Designing a Minibinder for a Glyoxalase/Dioxygenase-Family Domain

An exposed tryptophan, with a phenylalanine beside it, is the most distinctive feature of this site. The target is a glyoxalase/fosfomycin resistance/dioxygenase domain-containing protein from Bacteroidota, and the binder is a 94-residue minibinder. Every structure and outcome here is computed; nothing was measured.

Target sequence: MGFKLNPGNNVYIMLQPDTRKETKQLFDALAKGGVVEQDLQDMFWGDYYGSCKDKFGVQWMFNCTEKK

Starting binder sequence: SNSLLYDIALYLNRLINLAVKAKDIRAIIFGRLPGGFVEVTILFKKDISEDKLEENERRIVDLLEEHGIKPFDPYADGAIVIFEVAIEDFRFLQ

Computed backbone of the complex, before any changes:
Amino acid sequence: MGFKLNPGNNVYIMLQPDTRKETKQLFDALAKGGVVEQDLQDMFWGDYYGSCKDKFGVQWMFNCTEKK
Amino acid sequence: SNSLLYDIALYLNRLINLAVKAKDIRAIIFGRLPGGFVEVTILFKKDISEDKLEENERRIVDLLEEHGIKPFDPYADGAIVIFEVAIEDFRFLQ
Repeated sequence: MGFKLNPGNNVYIMLQPDTRKETKQLFDALAKGGVVEQDLQDMFWGDYYGSCKDKFGVQWMFNCTEKK
Repeated sequence: SNSLLYDIALYLNRLINLAVKAKDIRAIIFGRLPGGFVEVTILFKKDISEDKLEENERRIVDLLEEHGIKPFDPYADGAIVIFEVAIEDFRFLQ
């Protein structure tokens, strides 16, 4: 890899899709067989946000700024 | 209950989206490093110009410093911005 990555430590990967529809599709796909940590919801700062741990233990965050 | 890394990641994501256009960002990777640091890797859209990438890096650095968070070793190339932040700068989150 051309940059520092330490996979032996705690890692979060945040995806920022352009649309709410894509965000939900990715969230549902990655959460399948895993653990929902925070359901996708509208946050007080205006973003559509959620988080999950997938079936392999990878920690994902999802942030979408498309307005409702 | 959220981990400290989770809280730092969420806070940084909000600041980064205030500093640059959200539509330019594809992903952000937050990784805990030894010594009390977090490595932040921002992946922008593939077609971002070098001038815009450097502008985004500068806007992110400036906004973080405005909020008392010092980015170390900022680097911008190939649609990527990378820097490290000290976990101690986020004591206010606890």

The tryptophan is the target's W45, and its neighbor is F44. Next to them the target offers a strand, V11 to L15, and the side chains of Y49, M61 and N63. The starting binder uses two elements. Its strand 1 pairs backbone to backbone with the target: R26 with Q16, I28 with M14, F30 with Y12, R32 with N10. Its helix 1 lays L5, Y6, A9, L10, N13 and R14 over the neighboring side chains. Each trial below edits the best design so far.

Trial 1. The edits are S3A, E39R and D73Y. The binder's S3, in a loop before helix 1, makes only slight contact with the target's Y12. E39 (strand 2) and D73 (a loop) have no steady contact with the target. The sequence containing all three edits is predicted to bind the target much more loosely, so the start remains the best design so far. A3 loses the touch on Y12, R39 and Y73 gain nothing, and the modelled pose shifts. These contacts are too few to explain so large a drop, and the trial cannot say which edit is responsible.

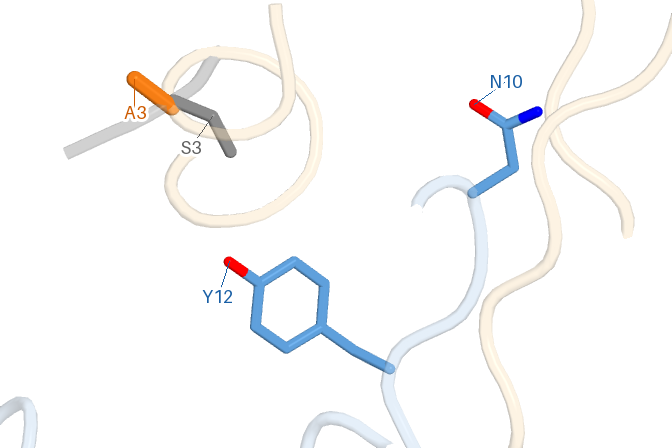
Close-up of S3A, with the old side chain gray, the new one orange and the target's N10 and Y12 blue. In every panel, a dashed line is a polar contact in that particular model; the text goes by what most predictions agree on, which may be fewer bonds.

Trial 2. The edit is I25V, in the loop just before strand 1, where I25 packs against the target's Q16. According to the prediction, I25V makes the binder better at holding the target, and it is carried forward. The contacts do not show why: the shorter V25 only grazes Q16, and Y6 loses its hydrogen bond to the target's Q38.

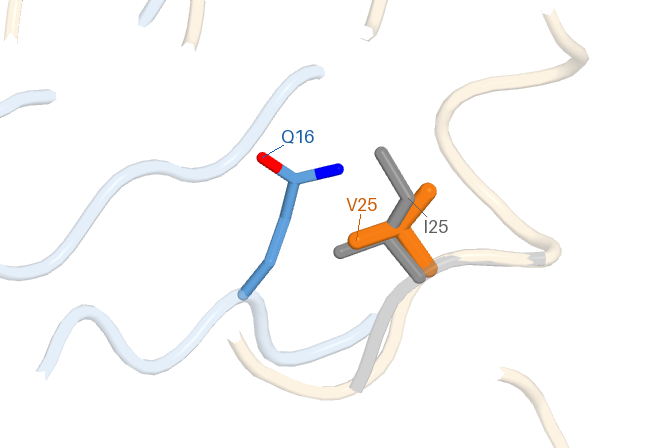
Close-up of I25V beside the target's Q16.

Trial 3. The edits are N13A, G31E and L43I. N13, on helix 1, packs against the target's M14 and N63 and hydrogen-bonds to Q16. G31, on strand 1, lies lightly against N10 and V11, and L43, on strand 2, has no steady contact. Applied to the best design so far, the three edits together are predicted to favor binding, and all are carried forward. A13 keeps only the packing on M14, Y6 loses M61, and E31 now packs on V11. That last contact may help, since glutamate has a side chain to offer where glycine has none, but the gain cannot be assigned to any one edit.

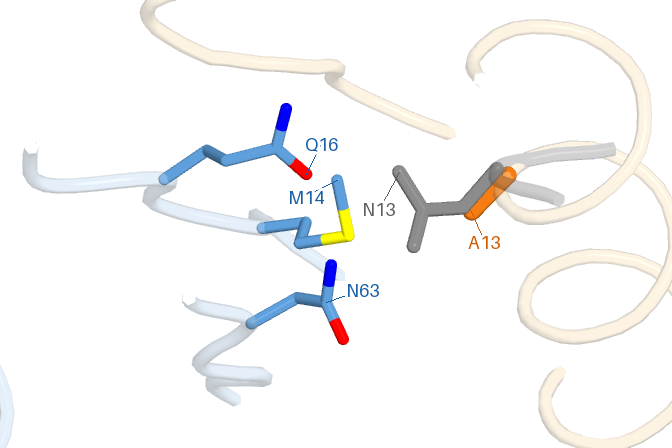
Close-up of N13A, with the target's M14, Q16 and N63.

Trial 4. The edits are R14H, I28R and F30D. R14 lies against the target's F44 and W45. I28 and F30 pair with the backbones of M14 and Y12 and pack on those same residues. If these edits go ahead, the best design so far is predicted to remain the better binder by a wide margin, and it stands. The model cannot place the three new side chains with confidence. A likely reason is that I28R and F30D put charge where nonpolar side chains had met M14 and Y12.

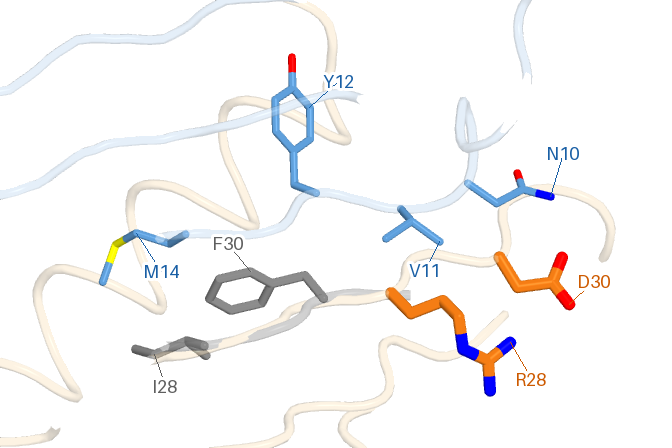
Close-up of I28R and F30D, the variant laid onto the earlier design's pose, with the target's N10, V11, Y12 and M14.

Trial 5. The edit is R26K. R26 opens the strand pairing with a backbone hydrogen bond to the target's Q16, and its side chain forms a salt bridge with D18. The sequence containing R26K is predicted to bind the target with about unchanged tightness, so the edit is not adopted. K26 keeps the backbone pairing but not the salt bridge, which suggests that this salt bridge contributes little.

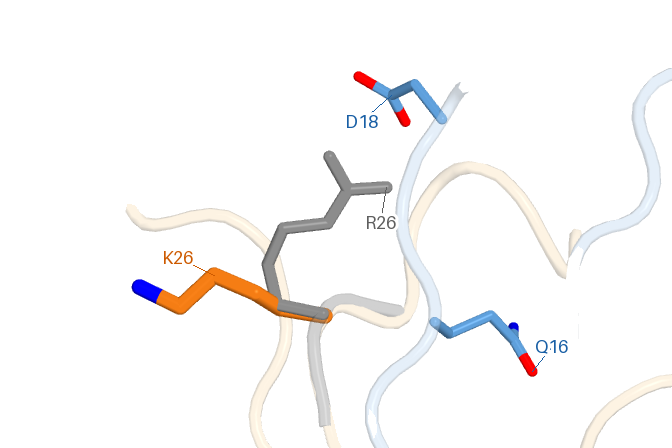
Close-up of R26K, with the target's Q16 and D18.

Trial 6. The edit is L5G, near the start of helix 1, where L5 packs on the target's N10, V11 and Y12. According to the prediction, L5G makes the binder neither better nor worse at holding the target, and the best design so far stays. G5, with no side chain, leaves only a faint contact with Y12. Meanwhile Y6 picks up M61 and A9 picks up Y12, which may compensate.

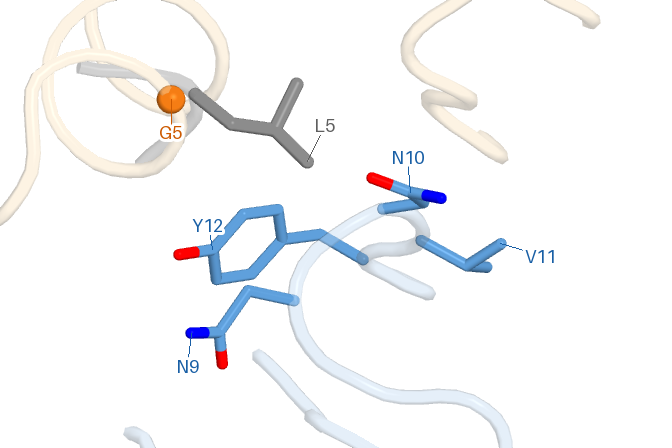
Close-up of L5G, with the target's N9, N10, V11 and Y12.

Trial 7. The edits are L5F, R14K and N17F, all on helix 1. L5 packs on N10, V11 and Y12, R14 on F44 and W45, and N17 hydrogen-bonds to the target's Q16. Applied to the best design so far, the set is predicted to disfavor binding, and it is dropped. F5 keeps the contacts of L5, K14 keeps W45 but loses F44, and F17 trades its hydrogen bond for packing on M14, Q16 and N63. V25 and R32 even gain hydrogen bonds, to Q16 and to N9 and N10. One possible cost is a large nonpolar ring set against the polar Q16 and N63, though the edits are not separated.

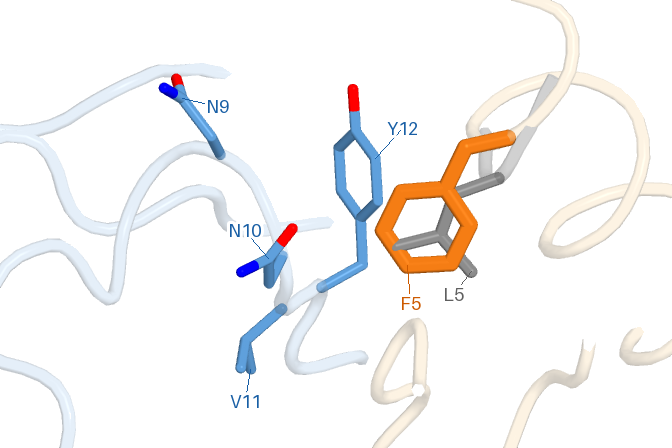
Close-up of L5F, with the target's N9, N10, V11 and Y12.

Trial 8. The edits are A13N, V25E and R32Q. A13 packs on the target's M14, V25 grazes Q16, and R32 pairs with the backbone of N10 and packs on it. If they go ahead, the best design so far is expected to be the better binder, and it is kept. N13 gains hydrogen bonds to Q16 and N63, E25 gains one to Q16, and Q32 holds the contacts of R32. But A22 loses its backbone hydrogen bond to Q16, I28 its packing on M14, and I29 its packing on I13. The new polar contacts probably do not repay those losses.

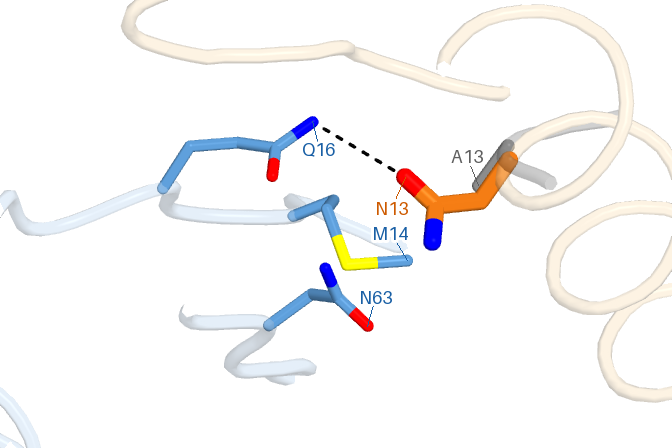
Close-up of A13N, with the target's M14, Q16 and N63.

Trial 9. The edit is N17Y, alone, at the helix 1 position that hydrogen-bonds to the target's Q16. The sequence containing N17Y is predicted to bind the target far more loosely, and it is set aside. Y17 keeps a hydrogen bond to Q16 and adds packing on M14, Q16 and N63, so the contact list does not explain the drop. The sheer size of the side chain may be the problem, which would also fit N17F in Trial 7.

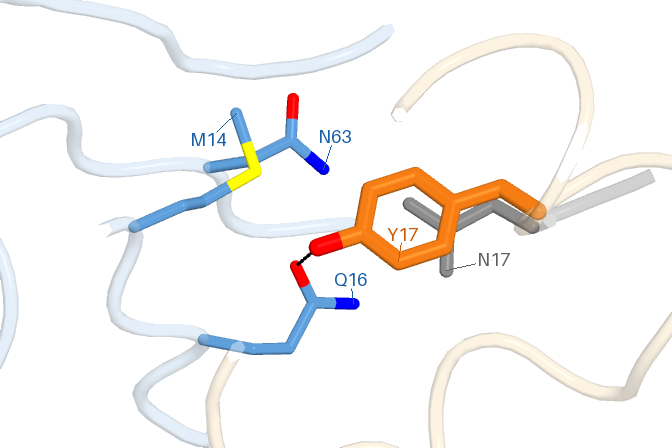
Close-up of N17Y, with the target's M14, Q16 and N63.

Trial 10. The edits are A13I, A22D and A27L. A13 packs on M14. A22, in the loop after helix 1, makes a backbone hydrogen bond to the target's Q16 and packs on T65. A27, on strand 1, lightly meets M14 and L15. According to the prediction, the trio makes the binder worse at holding the target, and the best design so far is unchanged. I13 reaches M14, M61 and N63, and L27 packs on L15, but D22 loses every steady contact, I29 leaves I13, and the pose shifts. Losing the A22 anchor is a plausible cause, not an isolated one.

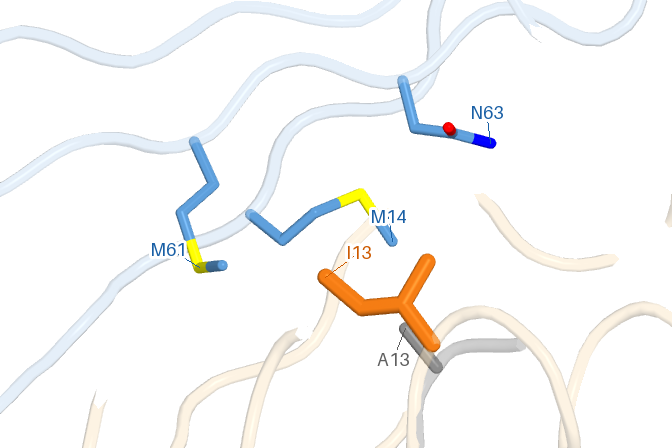
Close-up of A13I, with the target's M14, M61 and N63.

Trial 11. The edit is D73Y, now alone, at a loop position with no steady contact with the target. Applied to the best design so far, D73Y is predicted to be roughly binding-neutral, and it is not carried forward. Y73 also finds no steady contact, although Y6 no longer packs on Y49. Position 73 probably lies too far from the target to matter much. That casts more suspicion on S3A and E39R in Trial 1, with the caution that the background sequence has since changed.

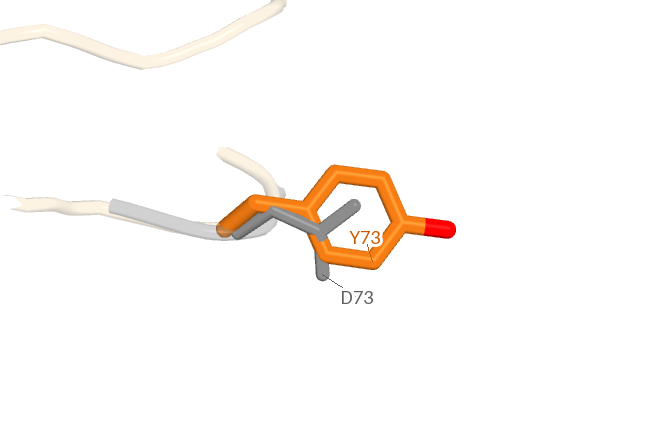
Close-up of D73Y, with no target residue close enough to be drawn.

Trial 12. The edit is Y6F, on helix 1, where Y6 packs on the target's Y12 and Y49 and hydrogen-bonds to Y49. If Y6F goes ahead, the best design so far is predicted to be the better binder, so Y6 stays. F6 packs on Y12 and M61 but loses Y49 altogether. Phenylalanine lacks tyrosine's hydroxyl and cannot make that hydrogen bond, which is the likely reason.

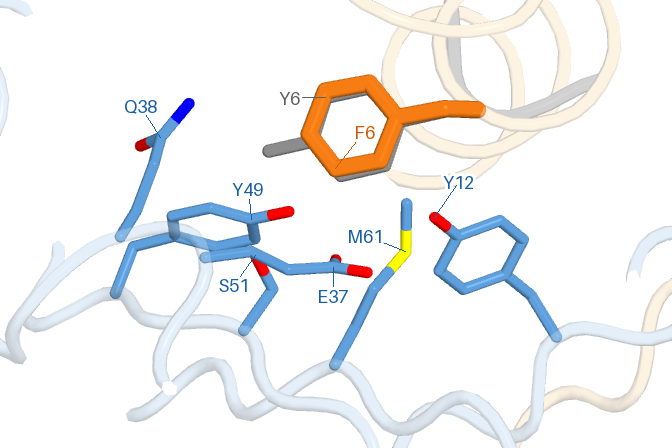
Close-up of Y6F, with the target's Y12, E37, Q38, Y49, S51 and M61.

Trial 13. The edits are V61I (helix 2), D73Y (a loop) and I80T (strand 4). None of the old residues has steady contact with the target. The sequence containing all three is predicted to bind with much the same tightness, and the best design so far is retained. The new residues touch nothing on the target either, which fits positions outside the interface.

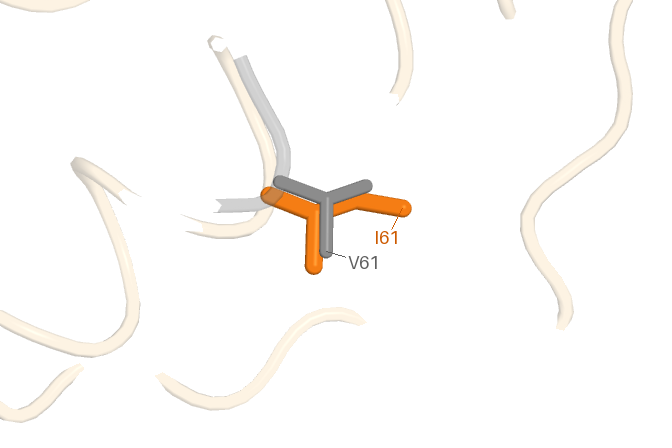
Close-up of V61I, with no target residue close enough to be drawn.

Trial 14. The edit is A13L, alone, at the helix 1 position that packs on the target's M14. According to the prediction, A13L makes the binder about equally good at holding the target, and A13 is kept. L13 adds N63 and Y6 gains M61, but Y6 loses its packing on Y49 and L10 loses M61. Gains and losses may roughly cancel.

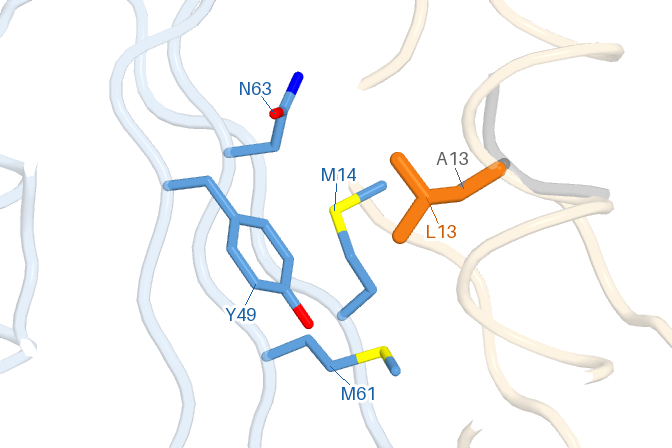
Close-up of A13L, with the target's M14, Y49, M61 and N63.

Trial 15. The edits are L5Q, L10W and A22N. L5 packs on N10, V11 and Y12, L10 on the target's W45, Y49 and M61, and A22 holds Q16 and T65. Applied to the best design so far, the trio is predicted to disfavor binding strongly, and it is rejected. W10 keeps all the contacts of L10, while Q5 only brushes N9 and Y12, and N22 loses its contacts entirely. Some neighbors on the binder gain contacts, yet Y6 loses its packing on Y49. The loss at A22 again looks costly, but the edits are not separated.

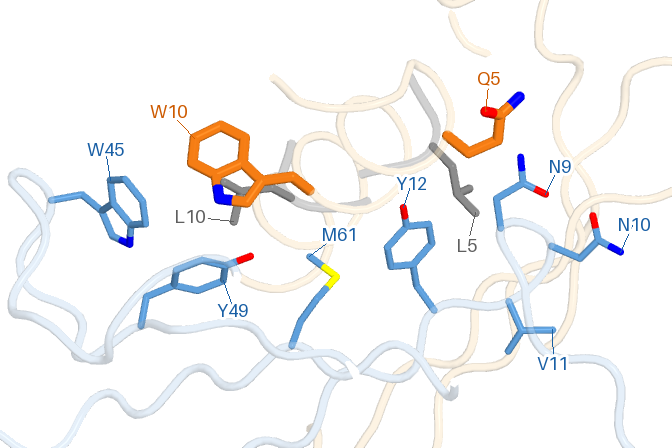
Close-up of L10W and L5Q, with the target's N9, N10, V11, Y12, W45, Y49 and M61.

Trial 16. The edits are L10S, I29N and F30T. L10 packs on W45, Y49 and M61, I29 on the target's I13, and F30 on Y12 while pairing with its backbone. If they go ahead, the best design so far is predicted to remain the better binder, and it does stay. T30 keeps the backbone pairing but not the packing, S10 loses W45, and N29 has only light contacts. Swapping three nonpolar side chains for smaller polar ones probably gives up too much packing.

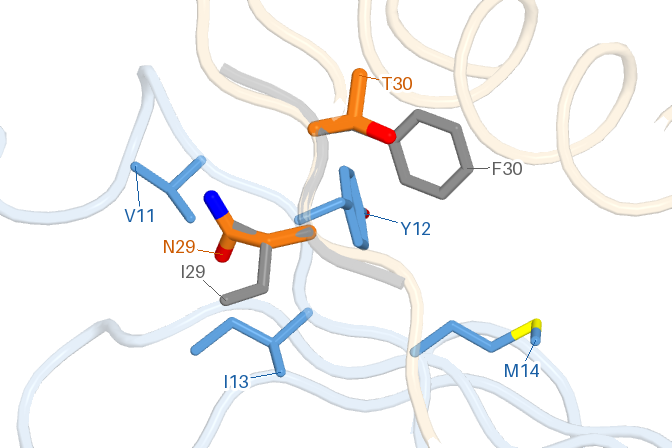
Close-up of F30T and I29N, with the target's V11, Y12, I13 and M14.

The overall best is therefore the design from Trial 3, which carries I25V, N13A, G31E and L43I. It is predicted to bind far better than the start.

Final binder sequence: SNSLLYDIALYLARLINLAVKAKDVRAIIFERLPGGFVEVTIIFKKDISEDKLEENERRIVDLLEEHGIKPFDPYADGAIVIFEVAIEDFRFLQ

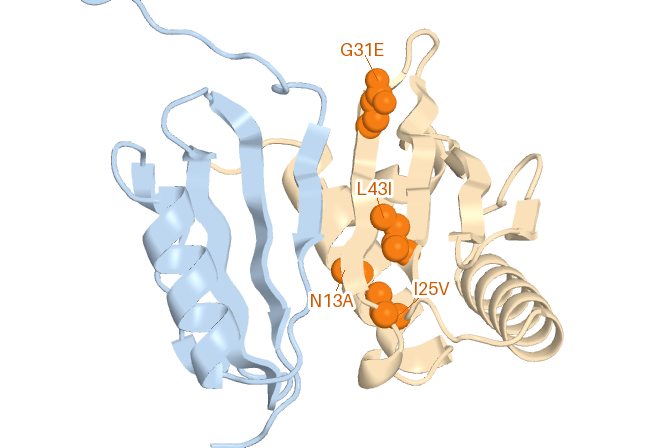
The whole final complex, target pale blue and binder pale orange, with the side chains that differ from the start as orange spheres.

What does this target want from a binder? The predictions favor a strand that pairs with the target from N10 to Q16, with nonpolar side chains at 28, 29 and 30 to meet M14, I13 and Y12. Both sets of edits that put charged or polar groups there fare worse, though always in company with other edits. On helix 1, position 6 wants a tyrosine, whose hydroxyl can reach Y49; this is one of the clearer lessons, because Y6F was tried alone. Position 10 suits a leucine against W45, Y49 and M61, and R14 lies well over F44 and W45, but neither was tested alone. Position 17 favors a modest asparagine near Q16, and large aromatic side chains there are best avoided. Position 13 tolerates alanine or leucine over M14. Position 22 seems best left as alanine, holding Q16 and T65, since both sets that changed it fare worse. Positions 5 and 26 are more forgiving: L5G and R26K cost little. Edits far from the target, as at 61, 73 and 80, are predicted to change little. The broadest lesson is that added contacts do not guarantee a better prediction: N17Y gains several and still falls far behind.